User: The target is the molybdopterin synthase sulfur carrier subunit from unclassified Candidatus Bathyarchaeota.

Target sequence: MSARALPVLVSKSLHVSVRFFTTLREVTGKKEETLEFPKGKTVTVDRVLKRLTQRYGREFVEYVYDGKTGEVKGFIQFLVNGRSTSSLKGLATRLADGDVLAIIPPVGGG

Starting antibody Fv, numbered sequentially along its heavy (HC) and light (LC) chains: VH: QVQLQQPGAELVKPGASVKLSCKASGYDITFDQMHWVKQRPGRGLEWIGRIEPLYDNVKYNEKFKSKATLTVDKPSSTAYMQLSSLTSEDSAVYYCAREVEGDDGDEFYWGQGTTVTVSS VL: QAVVTQESALTTSPGETVTLTCRSSTGAITYIKTANWVQEKPDHLFTGLIGGTSNRIPGVPARFSGSLIGNKAALTITGAQTEDEAIYFCALNDYYGLVFGGGTKLTVL

Predicted complex (target, then binder):
């Protein structure tokens, strides 16, 4: 079998793993899931959040977003491969194939 | 060239079913959202539902849940809507619309519609 | 169920700036509840203009712009032309589905 029997650079998908913590595990029913995006398209934390709202609906939206402003609640942390997006480009932080996005809500009230 | 191709007209009998097509020639729709919309004169536009081809995930307007069935054939880039148990209330123009995540935000591209006439 | 409200009709003149608005009964138009604008011309010719509240779709003339004004989405036509006479629908997209307004008939005299 020659190398030419397998397409080179054929993957049509960019894969991002999303890890959920605390209450978001209850909302999603999962610790982790993998999302697919078209290769060559810019994928940001924003775009990942849009996919999650489409999948999990109102409960996810109400937990993550402020109902009056529509903005992501400031106390939710996003890590891309362990690095806080606050030290990057925030919600506009780009994700590459194989990247891991952790969505970390606050520890309890107290 | 029109991005989405729909047949112009369908004449069908009450009680029958019809399957409407929406072909996105030259486009890979795997990652898009394919919407269907009903238009009757004086009644505005009604969203019927959408299908996400990547997962075969369908969302319906509750009003149309028992009327419409959305499917997609990814290799041919063709979305379908089947309308069942047709009545005169189903006579309308039916549009497909392709929702695409563009570089600067969402984009919507519309077909020219299929006129369905339900007549004895 | 959300209700999307638009002006039923507006009249403008060639060269004038006109603004069409779109309001949701269930809350402000936001990052996750975006407005989309589509133009209908005679014989069911539908053309998408604006997506994601402010994104002008490629190929749409630059005189069309989308924005937020207070708690409403707005479609502004800067320098209206006679061919802009059409019906303009606002569709609220909340990631679950679309809700259409009743449409605004724009007359350009």
């Amino acid at each position: 079998m020659s190398a030419r029997a397998l397409p080179v650079l054929v993957s049509k998908s960019l894969h991002v793993s999303v890890r959920f913590f605390t209450t978001l595990r209850e909302v999603t029913g999962k610790k982790e899931e993998t999302l697919e995006f078209p290769k060559g398209k810019t994928v940001t934390v924003d775009r990942v959040l849009k996919r999650l709202t489409q999948r999990y609906g109102r409960e996810f939206v109400e937990y993550v977003y402020d109902g009056k402003t529509g903005e992501v609640k400031g106390f939710i942390q996003f890590l891309v491969n362990g690095r806080s997006t606050s030290s990057l480009k925030g919600l506009a932080t780009r994700l590459a194939d194989g990247d891991v996005l952790a969505i970390i809500p606050p520890v309890g009230g107290g | 060239q029109v991005q989405l191709q729909q047949p112009g007209a369908e004449l069908v009998k009450p009680g029958a079913s019809v399957k409407l097509s929406c072909k996105a020639s030259g486009y890979d729709i795997t990652f898009d959202q394919m919407h269907w919309v009903k238009q009757r004169p004086g009644r505005g536009l009604e969203w019927i539902g959408r299908i996400e081809p990547l997962y075969d995930n369908v969302k319906y307007n509750e009003k149309f849940k028992s009327k419409a069935t959305l499917t997609v054939d990814k290799p041919s880039s063709t979305a379908y809507m089947q309308l069942s148990s047709l009545t005169s209330e189903d006579s309308a123009v039916y549009y497909c619309a392709r929702e695409v995540e563009g570089d600067d935000g969402d984009e919507f591209y519309w077909g020219q519609g299929t006129t369905v006439t339900v007549s004895s | 169920q959300a209700v999307v409200t638009q002006e039923s009709a507006l009249t403008t003149s060639p060269g004038e700036t006109v603004t069409l608005t779109c309001r949701s009964s269930t809350g402000a138009i936001t990052y996750i509840k975006t407005a989309n604008w589509v133009q209908e011309k005679p014989d069911h010719l539908f053309t998408g203009l604006i997506g994601g509240t402010s994104n002008r779709i490629p190929g749409v003339p630059a005189r069309f712009s989308g924005s937020l004004i207070g708690n409403k989405a707005a479609l502004t036509i800067t320098g209206a032309q006679t061919e802009d006479e059409a019906i303009y629908f606002c569709a609220l997209n909340d990631y679950y589905g679309l809700v259409f307004g009743g449409g605004t008939k724009l007359t350009v005299l």

Expert: All structures and shifts in binding here are computed predictions, with no measurement to confirm them.

User: Does HC Gln33Asn with HC Glu99Gln and LC Asn93Phe improve binding, or is it a liability?

Expert: It improves predicted binding, and this mutant becomes the reference. In CDR-H3, HC Gln99 hydrogen-bonds to target Gln54, whereas the glutamate has no steady partner. An amide can both donate and accept hydrogen bonds, which may suit this spot. HC Asn33 and LC Phe93 only graze that glutamine. The pose also shifts, moving the HC Asp106 salt bridge from target Lys50 to Arg47, so no single change earns the credit.

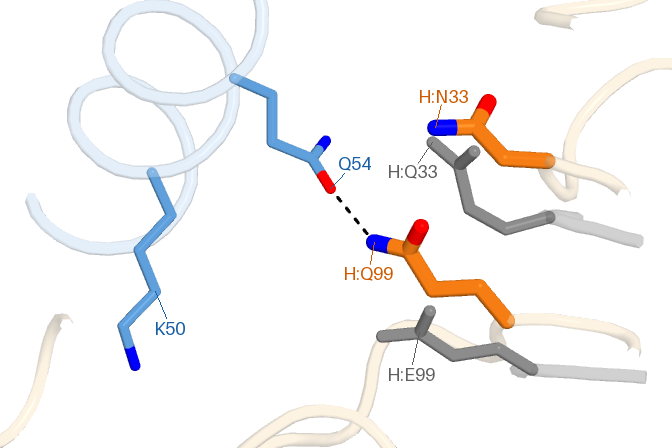
HC Glu99Gln and Gln33Asn near target Lys50 and Gln54, with old side chains gray, new ones orange and target residues blue. Each close-up shows one of several predicted models, with close polar atoms joined by dashes; only those that persist from model to model count as bonds in the text.

User: State whether HC Tyr55His with LC Ala28Gln and Tyr95Gln is favourable or unfavourable for binding.

Expert: Strongly unfavourable, by prediction. In the reference, HC Tyr55 rests against target Arg55 and LC Tyr95 against target Thr53, while LC Ala28 hardly reaches the target. Smaller polar replacements may sacrifice that packing, but the mutant cannot be placed reliably.

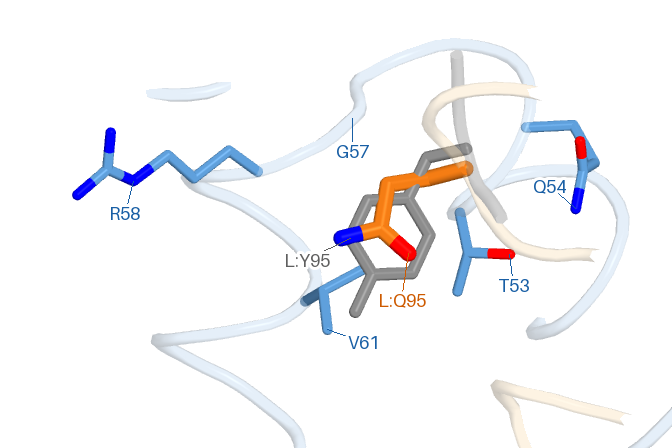
LC Tyr95Gln with target Thr53, Gln54 and Val61.

User: What's the effect of HC Leu54Arg and Asp106Tyr with LC Ile32Thr and Tyr95Arg, in brief?

Expert: Very negative for predicted binding. The changes remove the acid that pairs with target Arg47 and put polar or charged groups where the reference packs against target Glu36, Tyr65 and Thr53. No dependable pose shows which matters most.

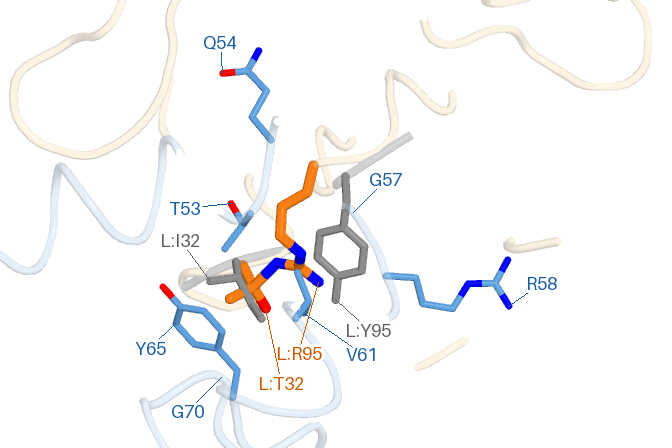
LC Tyr95Arg and Ile32Thr with target Thr53, Val61 and Tyr65.

User: How does the mutant with HC Arg50Tyr, Leu54Arg and Gly102Ser plus LC Tyr95Phe compare with the reference in affinity?

Expert: It is predicted to fall far short. HC Arg54 adds a salt bridge to target Glu36, HC Tyr50 keeps the bond to the target Gln54 backbone, and LC Phe95 moves from target Thr53 to Gly57, Arg58 and Val61. However, the pose shifts, and HC Ser102 and Glu101 lose backbone hydrogen bonds to target Arg47 and Lys41, respectively. Unseating CDR-H3 may outweigh the gains.

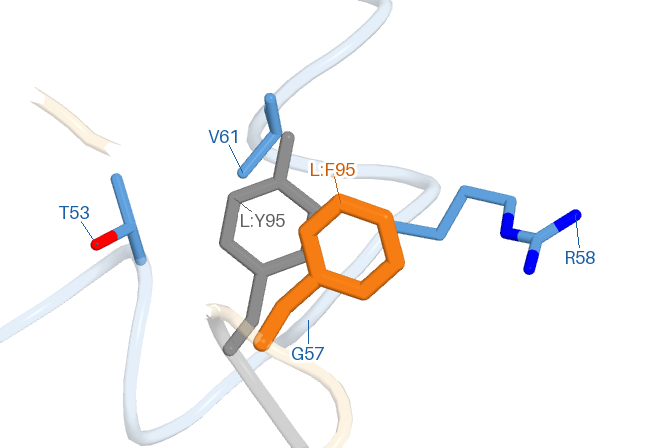
LC Tyr95Phe with target Thr53, Gly57, Arg58 and Val61.

User: Is binding better after HC Asp28Trp and Arg50Tyr with LC Tyr95Leu, or not?

Expert: No, it's predicted to be much worse. The original residues supply, in order, a salt bridge to target Lys12, a hydrogen bond to the target Gln54 backbone and packing against target Thr53. Tryptophan cannot replace that charge pair, but the new contacts are too uncertain to describe.

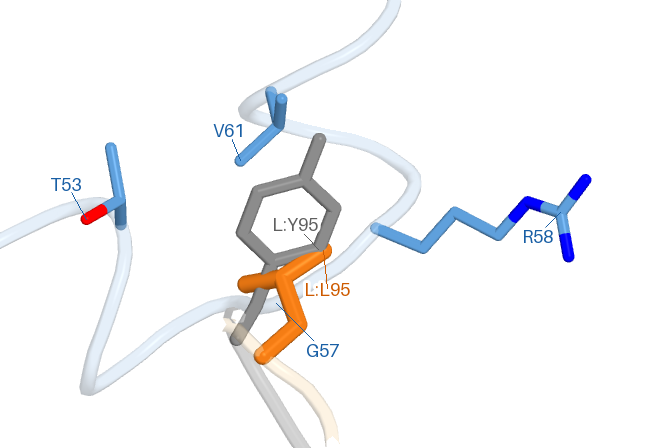
LC Tyr95Leu with target Thr53, Arg58 and Val61.

User: Does the mutant with HC Asp28Trp, Tyr55His and Asp106Ser show enhanced affinity?

Expert: No, its computed affinity is greatly diminished. It gives up the acids facing target Lys12 and Arg47, and the tyrosine lying against target Arg55. A poorer charge match is plausible, though there is no trustworthy pose to check.

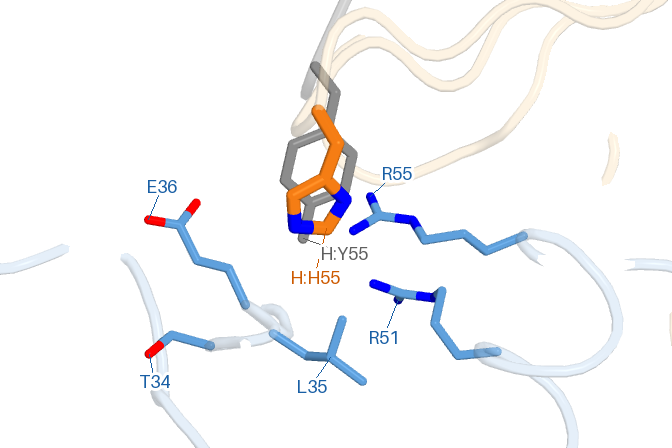
HC Tyr55His with target Glu36, Arg51 and Arg55.

User: Do HC Phe31Ile and Glu101Ile with LC Ile32Val and Phe93Trp improve binding, or are they a liability?

Expert: They're a severe predicted liability. In the reference, HC Glu101 forms salt bridges with target Arg47 and Arg51, which isoleucine cannot do, and HC Phe31 covers target Glu36, Phe37 and Pro38. The two LC residues make more limited contact. The mutant finds no convincing placement, so the cause stays open.

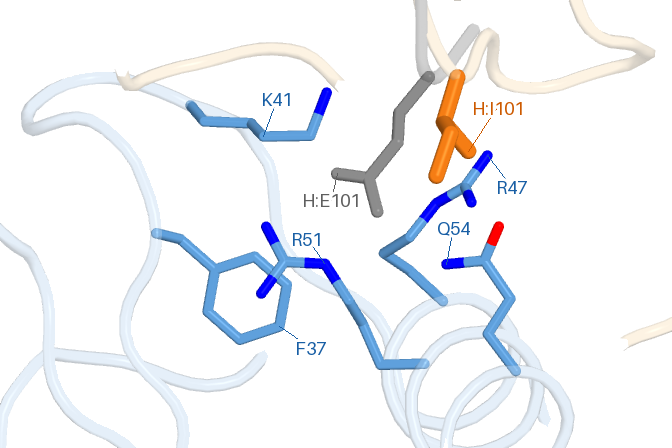
HC Glu101Ile, laid onto the reference pose, with target Lys41, Arg47 and Arg51.

User: Is HC Phe31Tyr with HC Glu52Gln and LC Tyr96Phe favourable or unfavourable?

Expert: Highly unfavourable in the model. HC Tyr31 keeps the ring packing and adds a hydrogen bond to target Glu36. But neutral HC Gln52 loses the salt bridge to target Arg55, and LC Phe96 leaves target Arg58. The bond from HC Gln99 to target Gln54 also disappears, and together these losses may dominate.

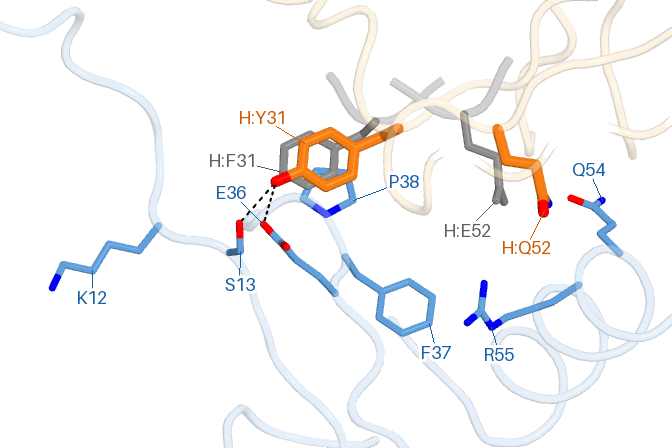
HC Phe31Tyr and Glu52Gln with target Glu36, Phe37, Gln54 and Arg55.

User: What's the effect of HC Phe31Arg and Gly102Asn with LC Tyr96Ile?

Expert: Negative, as modelled. HC Arg31 trades ring packing for a salt bridge to target Glu36 and a hydrogen bond to target Ser13, while HC Asp28 loses target Lys12. HC Asn102 retains the backbone bond to target Arg47, and LC Ile96 still meets target Arg58. The new polar contacts may not repay the lost aromatic surface.

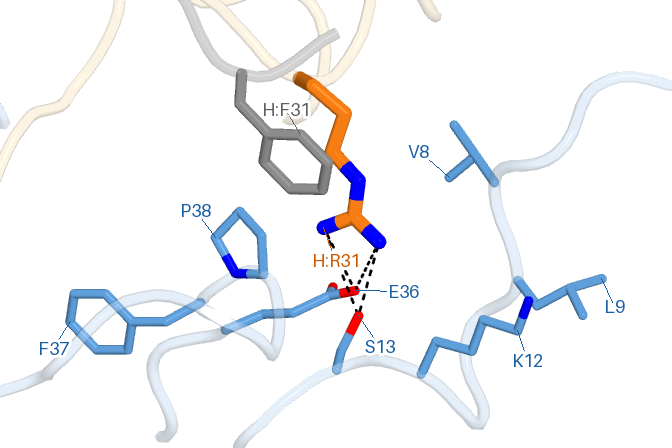
HC Phe31Arg with target Ser13, Glu36, Phe37 and Pro38.

User: How does HC Phe31Tyr with LC Tyr31Ala and Tyr96Gly compare with the reference?

Expert: It falls short in predicted affinity. HC Tyr31 again bonds to target Glu36, and LC position 31 stays marginal. LC Gly96 has no side chain to lay against target Arg58, and HC Gln99 again loses target Gln54. Both HC Phe31Tyr mutants also alter LC Tyr96, so their effects cannot be separated.

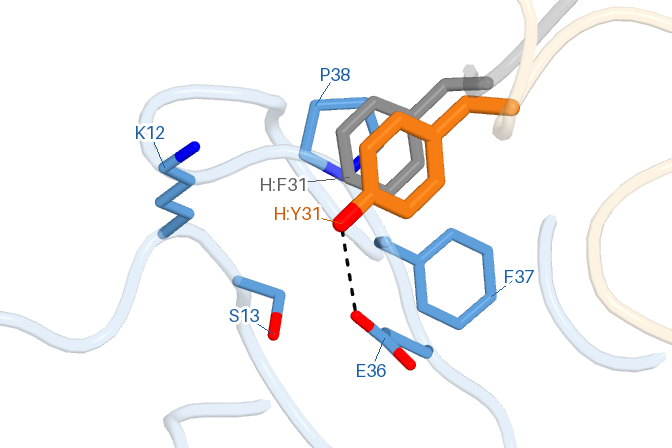
HC Phe31Tyr with target Glu36, Phe37 and Pro38.

User: Is binding better after HC Thr30Asp with LC Ile32Leu and Tyr95Val, or not?

Expert: No, it's expected to be worse. HC Asp30 turns a faint contact with target Lys12 into a salt bridge, while LC Leu32 and Val95 keep and extend the packing around target Tyr65 and Thr53. LC Thr30 does lose target Thr69 and Gly70, but the contacts don't clearly explain the decline.

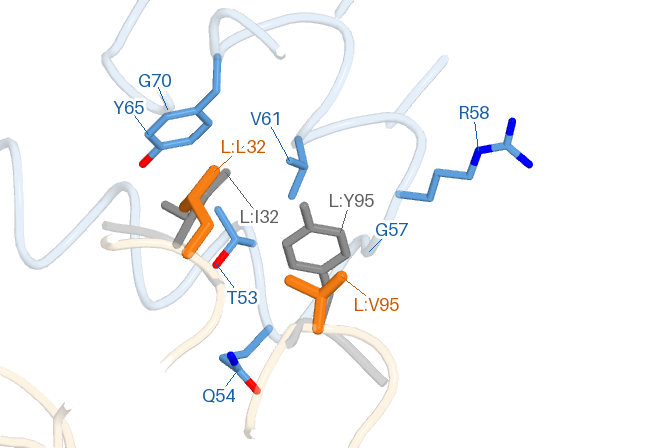
LC Tyr95Val and Ile32Leu with target Thr53, Val61, Tyr65 and Gly70.

User: Do HC Gln99Phe and Gly102Phe with LC Ile32Thr give enhanced affinity?

Expert: No, predicted affinity is sharply diminished. HC Phe99 cannot keep the side-chain hydrogen bond to target Gln54, a ring at HC position 102 may crowd the backbone bond to target Arg47, and LC Thr32 offers target Tyr65 less nonpolar surface. Without a reliable pose, these remain inferences.

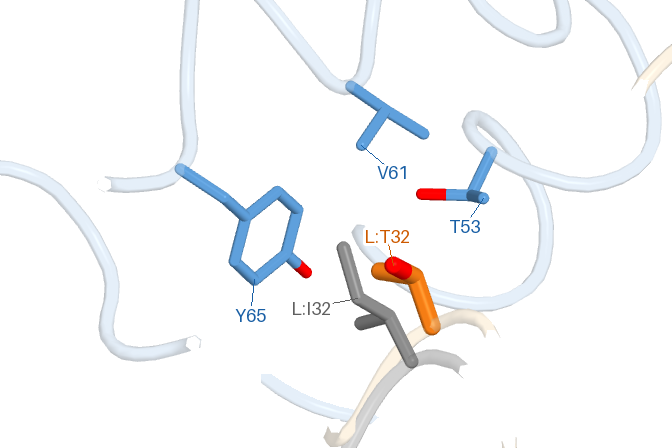
LC Ile32Thr with target Thr53, Val61 and Tyr65.

User: Do HC Thr30Lys, Asn57Ile and Asp103Asn with LC Tyr31Thr improve binding, or are they a liability?

Expert: They improve modelled binding, and all four carry into the new reference. HC Lys30 reaches target Glu36 for a salt bridge, where threonine only brushes target Lys12. HC Asn103 hydrogen-bonds to the target Thr42 backbone, where aspartate has no steady partner. HC Ile57 and LC Thr31 are peripheral. The new bonds may offset losses elsewhere, including salt bridges to target Lys12 and Arg47.

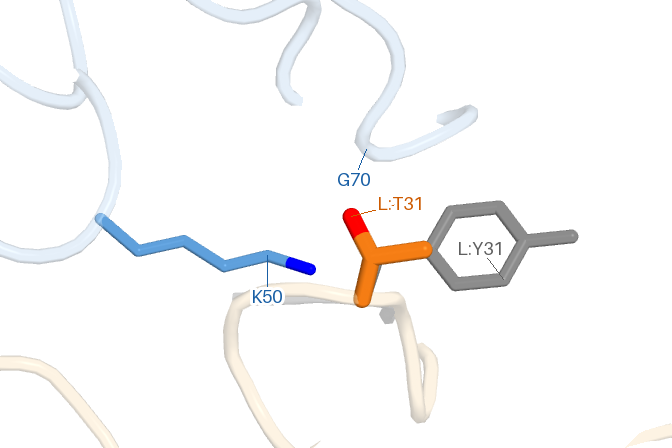
LC Tyr31Thr with target Lys50 and Gly70.

User: State whether HC Leu54Arg and Val100Ile with LC Ile32Val and Tyr95Ala are favourable or unfavourable.

Expert: Very unfavourable, by prediction. HC Arg54 leaves the leucine's place against target Glu36 and sits beside target Arg51, where like charges may repel. The smaller LC Val32 and Ala95 both lose target Val61, thinning the hydrophobic contact. HC position 100 only skims target Lys41 either way.

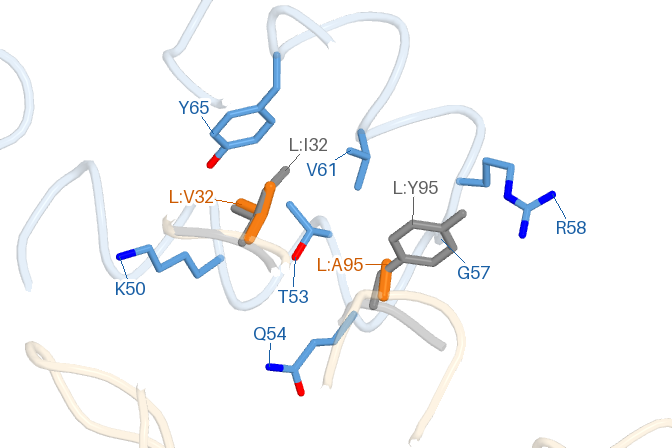
LC Tyr95Ala and Ile32Val with target Lys50, Thr53, Val61 and Tyr65.

User: What's the effect of HC Tyr55Gly with LC Thr31Arg and Ile32Val?

Expert: Neutral, as computed, so the reference stays. HC Gly55 gives up target Arg51 and Arg55, and LC Val32 keeps target Tyr65 but loses Lys50 and Val61. The long LC Arg31 forms new salt bridges with target Asp46 and Glu71, which may compensate.

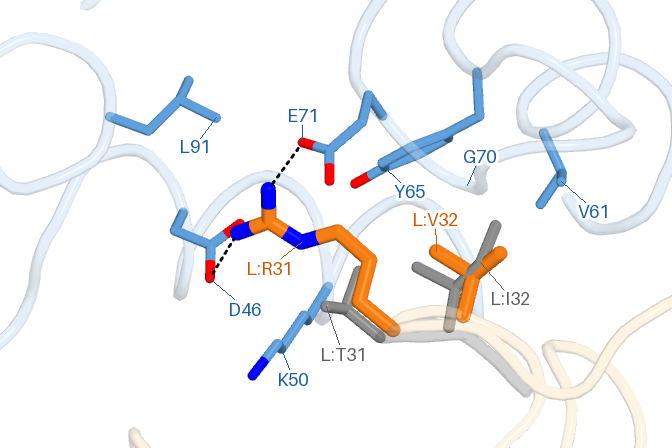
LC Thr31Arg and Ile32Val with target Asp46, Val61, Tyr65 and Glu71.

User: How do HC Leu54Asp and Tyr55Arg with LC Ile32Val compare with the reference?

Expert: They fall short in modelled affinity. Both CDR-H2 changes replace packing with likely repulsion: HC Asp54 lies near target Glu36, and HC Arg55 near target Lys30 and Arg55, although it bonds to the target Thr34 backbone. LC Val32 again retains only target Tyr65.

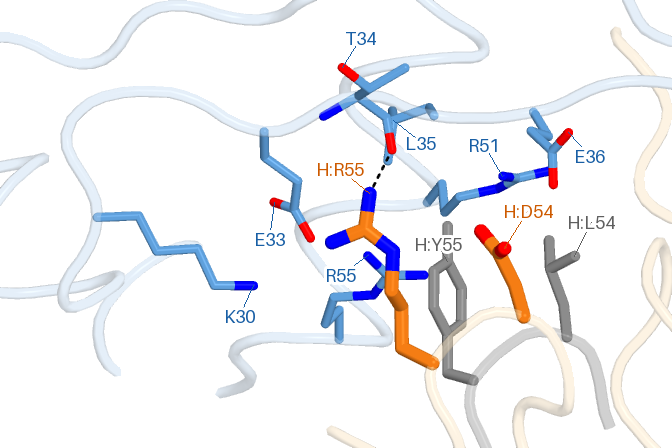
HC Tyr55Arg and Leu54Asp with target Lys30, Thr34, Glu36 and Arg55.

User: Is binding better after HC Tyr55Glu and Gly102Glu with LC Ala28Pro, or not?

Expert: Better, yes, by prediction, and this mutant becomes the reference. HC Glu55 exchanges the tyrosine's packing and hydrogen bond for a salt bridge to target Arg55. Where glycine only grazes target Arg47, HC Glu102 bonds to it through the backbone and also pairs with target Lys41. HC Asp106 regains target Arg47, while LC Pro28 stays at the fringe. The acids probably suit this basic surface, though neither is tested alone.

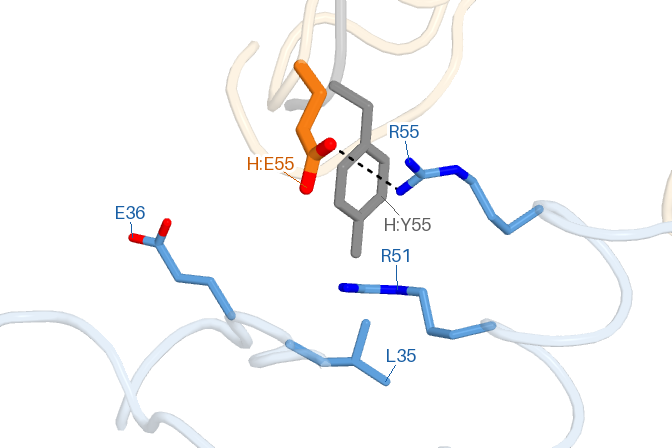
HC Tyr55Glu with target Arg51 and Arg55.

User: Does the mutant with HC Arg50Glu, Glu55Lys and Ile57Arg plus LC Tyr95Gly show enhanced affinity?

Expert: No, its predicted affinity is much diminished. HC Lys55 loses the salt bridge to target Arg55, and HC Arg57 brings positive charge near target Lys30 and Arg55. LC Gly95 gains a backbone bond to target Arg58 but sheds the packing against target Lys50, Thr53 and Gln54. HC Glu50 bonds to that glutamine while HC Asn33 lets go. Repulsion and lost packing probably both contribute.

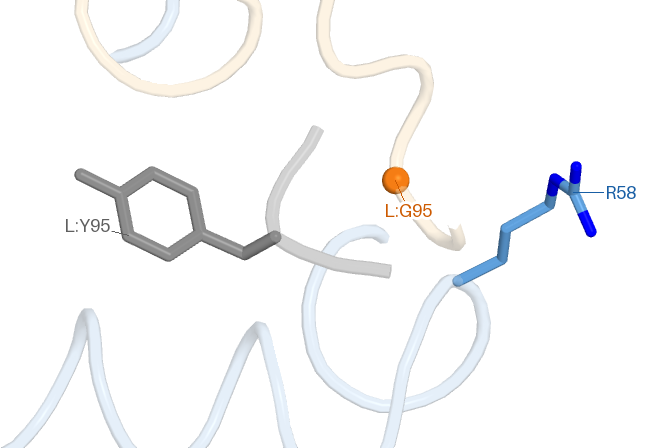
LC Tyr95Gly beside target Arg58, with the old binder laid onto the new pose.

User: Which design is best overall?

Expert: The one that adds HC Tyr55Glu, HC Gly102Glu and LC Ala28Pro to the two earlier accepted sets. It is predicted to bind far better than the start, with a confidently modelled interface.

Final sequence: VH: QVQLQQPGAELVKPGASVKLSCKASGYDIKFDNMHWVKQRPGRGLEWIGRIEPLEDIVKYNEKFKSKATLTVDKPSSTAYMQLSSLTSEDSAVYYCARQVEENDGDEFYWGQGTTVTVSS VL: QAVVTQESALTTSPGETVTLTCRSSTGPITTIKTANWVQEKPDHLFTGLIGGTSNRIPGVPARFSGSLIGNKAALTITGAQTEDEAIYFCALFDYYGLVFGGGTKLTVL

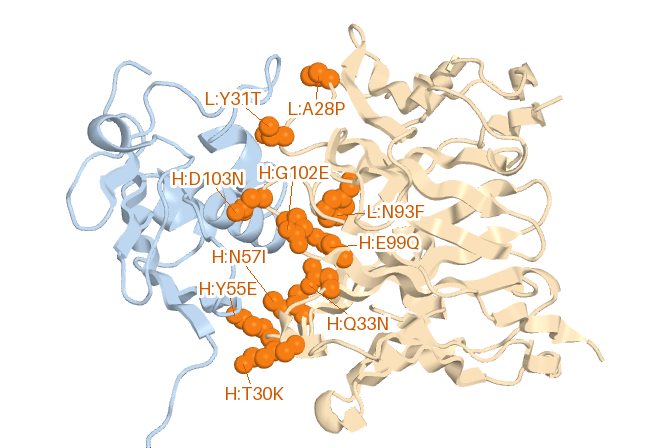
The whole final complex, with the target pale blue, the binder pale orange and side chains that differ from the start as orange spheres.

User: What does this target want from a binder?

Expert: The predictions favour acids facing its basic residues: HC Glu101, Glu102 and Asp106 around target Lys41, Arg47 and Arg51, and HC Glu55 at target Arg55. Target Glu36 instead takes a positive partner, HC Lys30. Hydrogen bonds come from the amides HC Asn33 and Gln99 at target Gln54, HC Arg50 at that residue's backbone, and HC Asn103 at the target Thr42 backbone.

They also favour bulky packing on either side: HC Phe31 and Leu54 around target Glu36 to Pro38, LC Ile32 against target Val61 and Tyr65, and LC Tyr95 along target Lys50, Thr53 and Gln54. Every mutant replacing HC Phe31, HC Leu54, LC Tyr95 or LC Tyr96 fares worse, though always alongside other changes. The predictions therefore favour keeping those side chains, preserving the CDR-H3 backbone bonds, and avoiding like charges beside target Glu36, Arg51 and Arg55.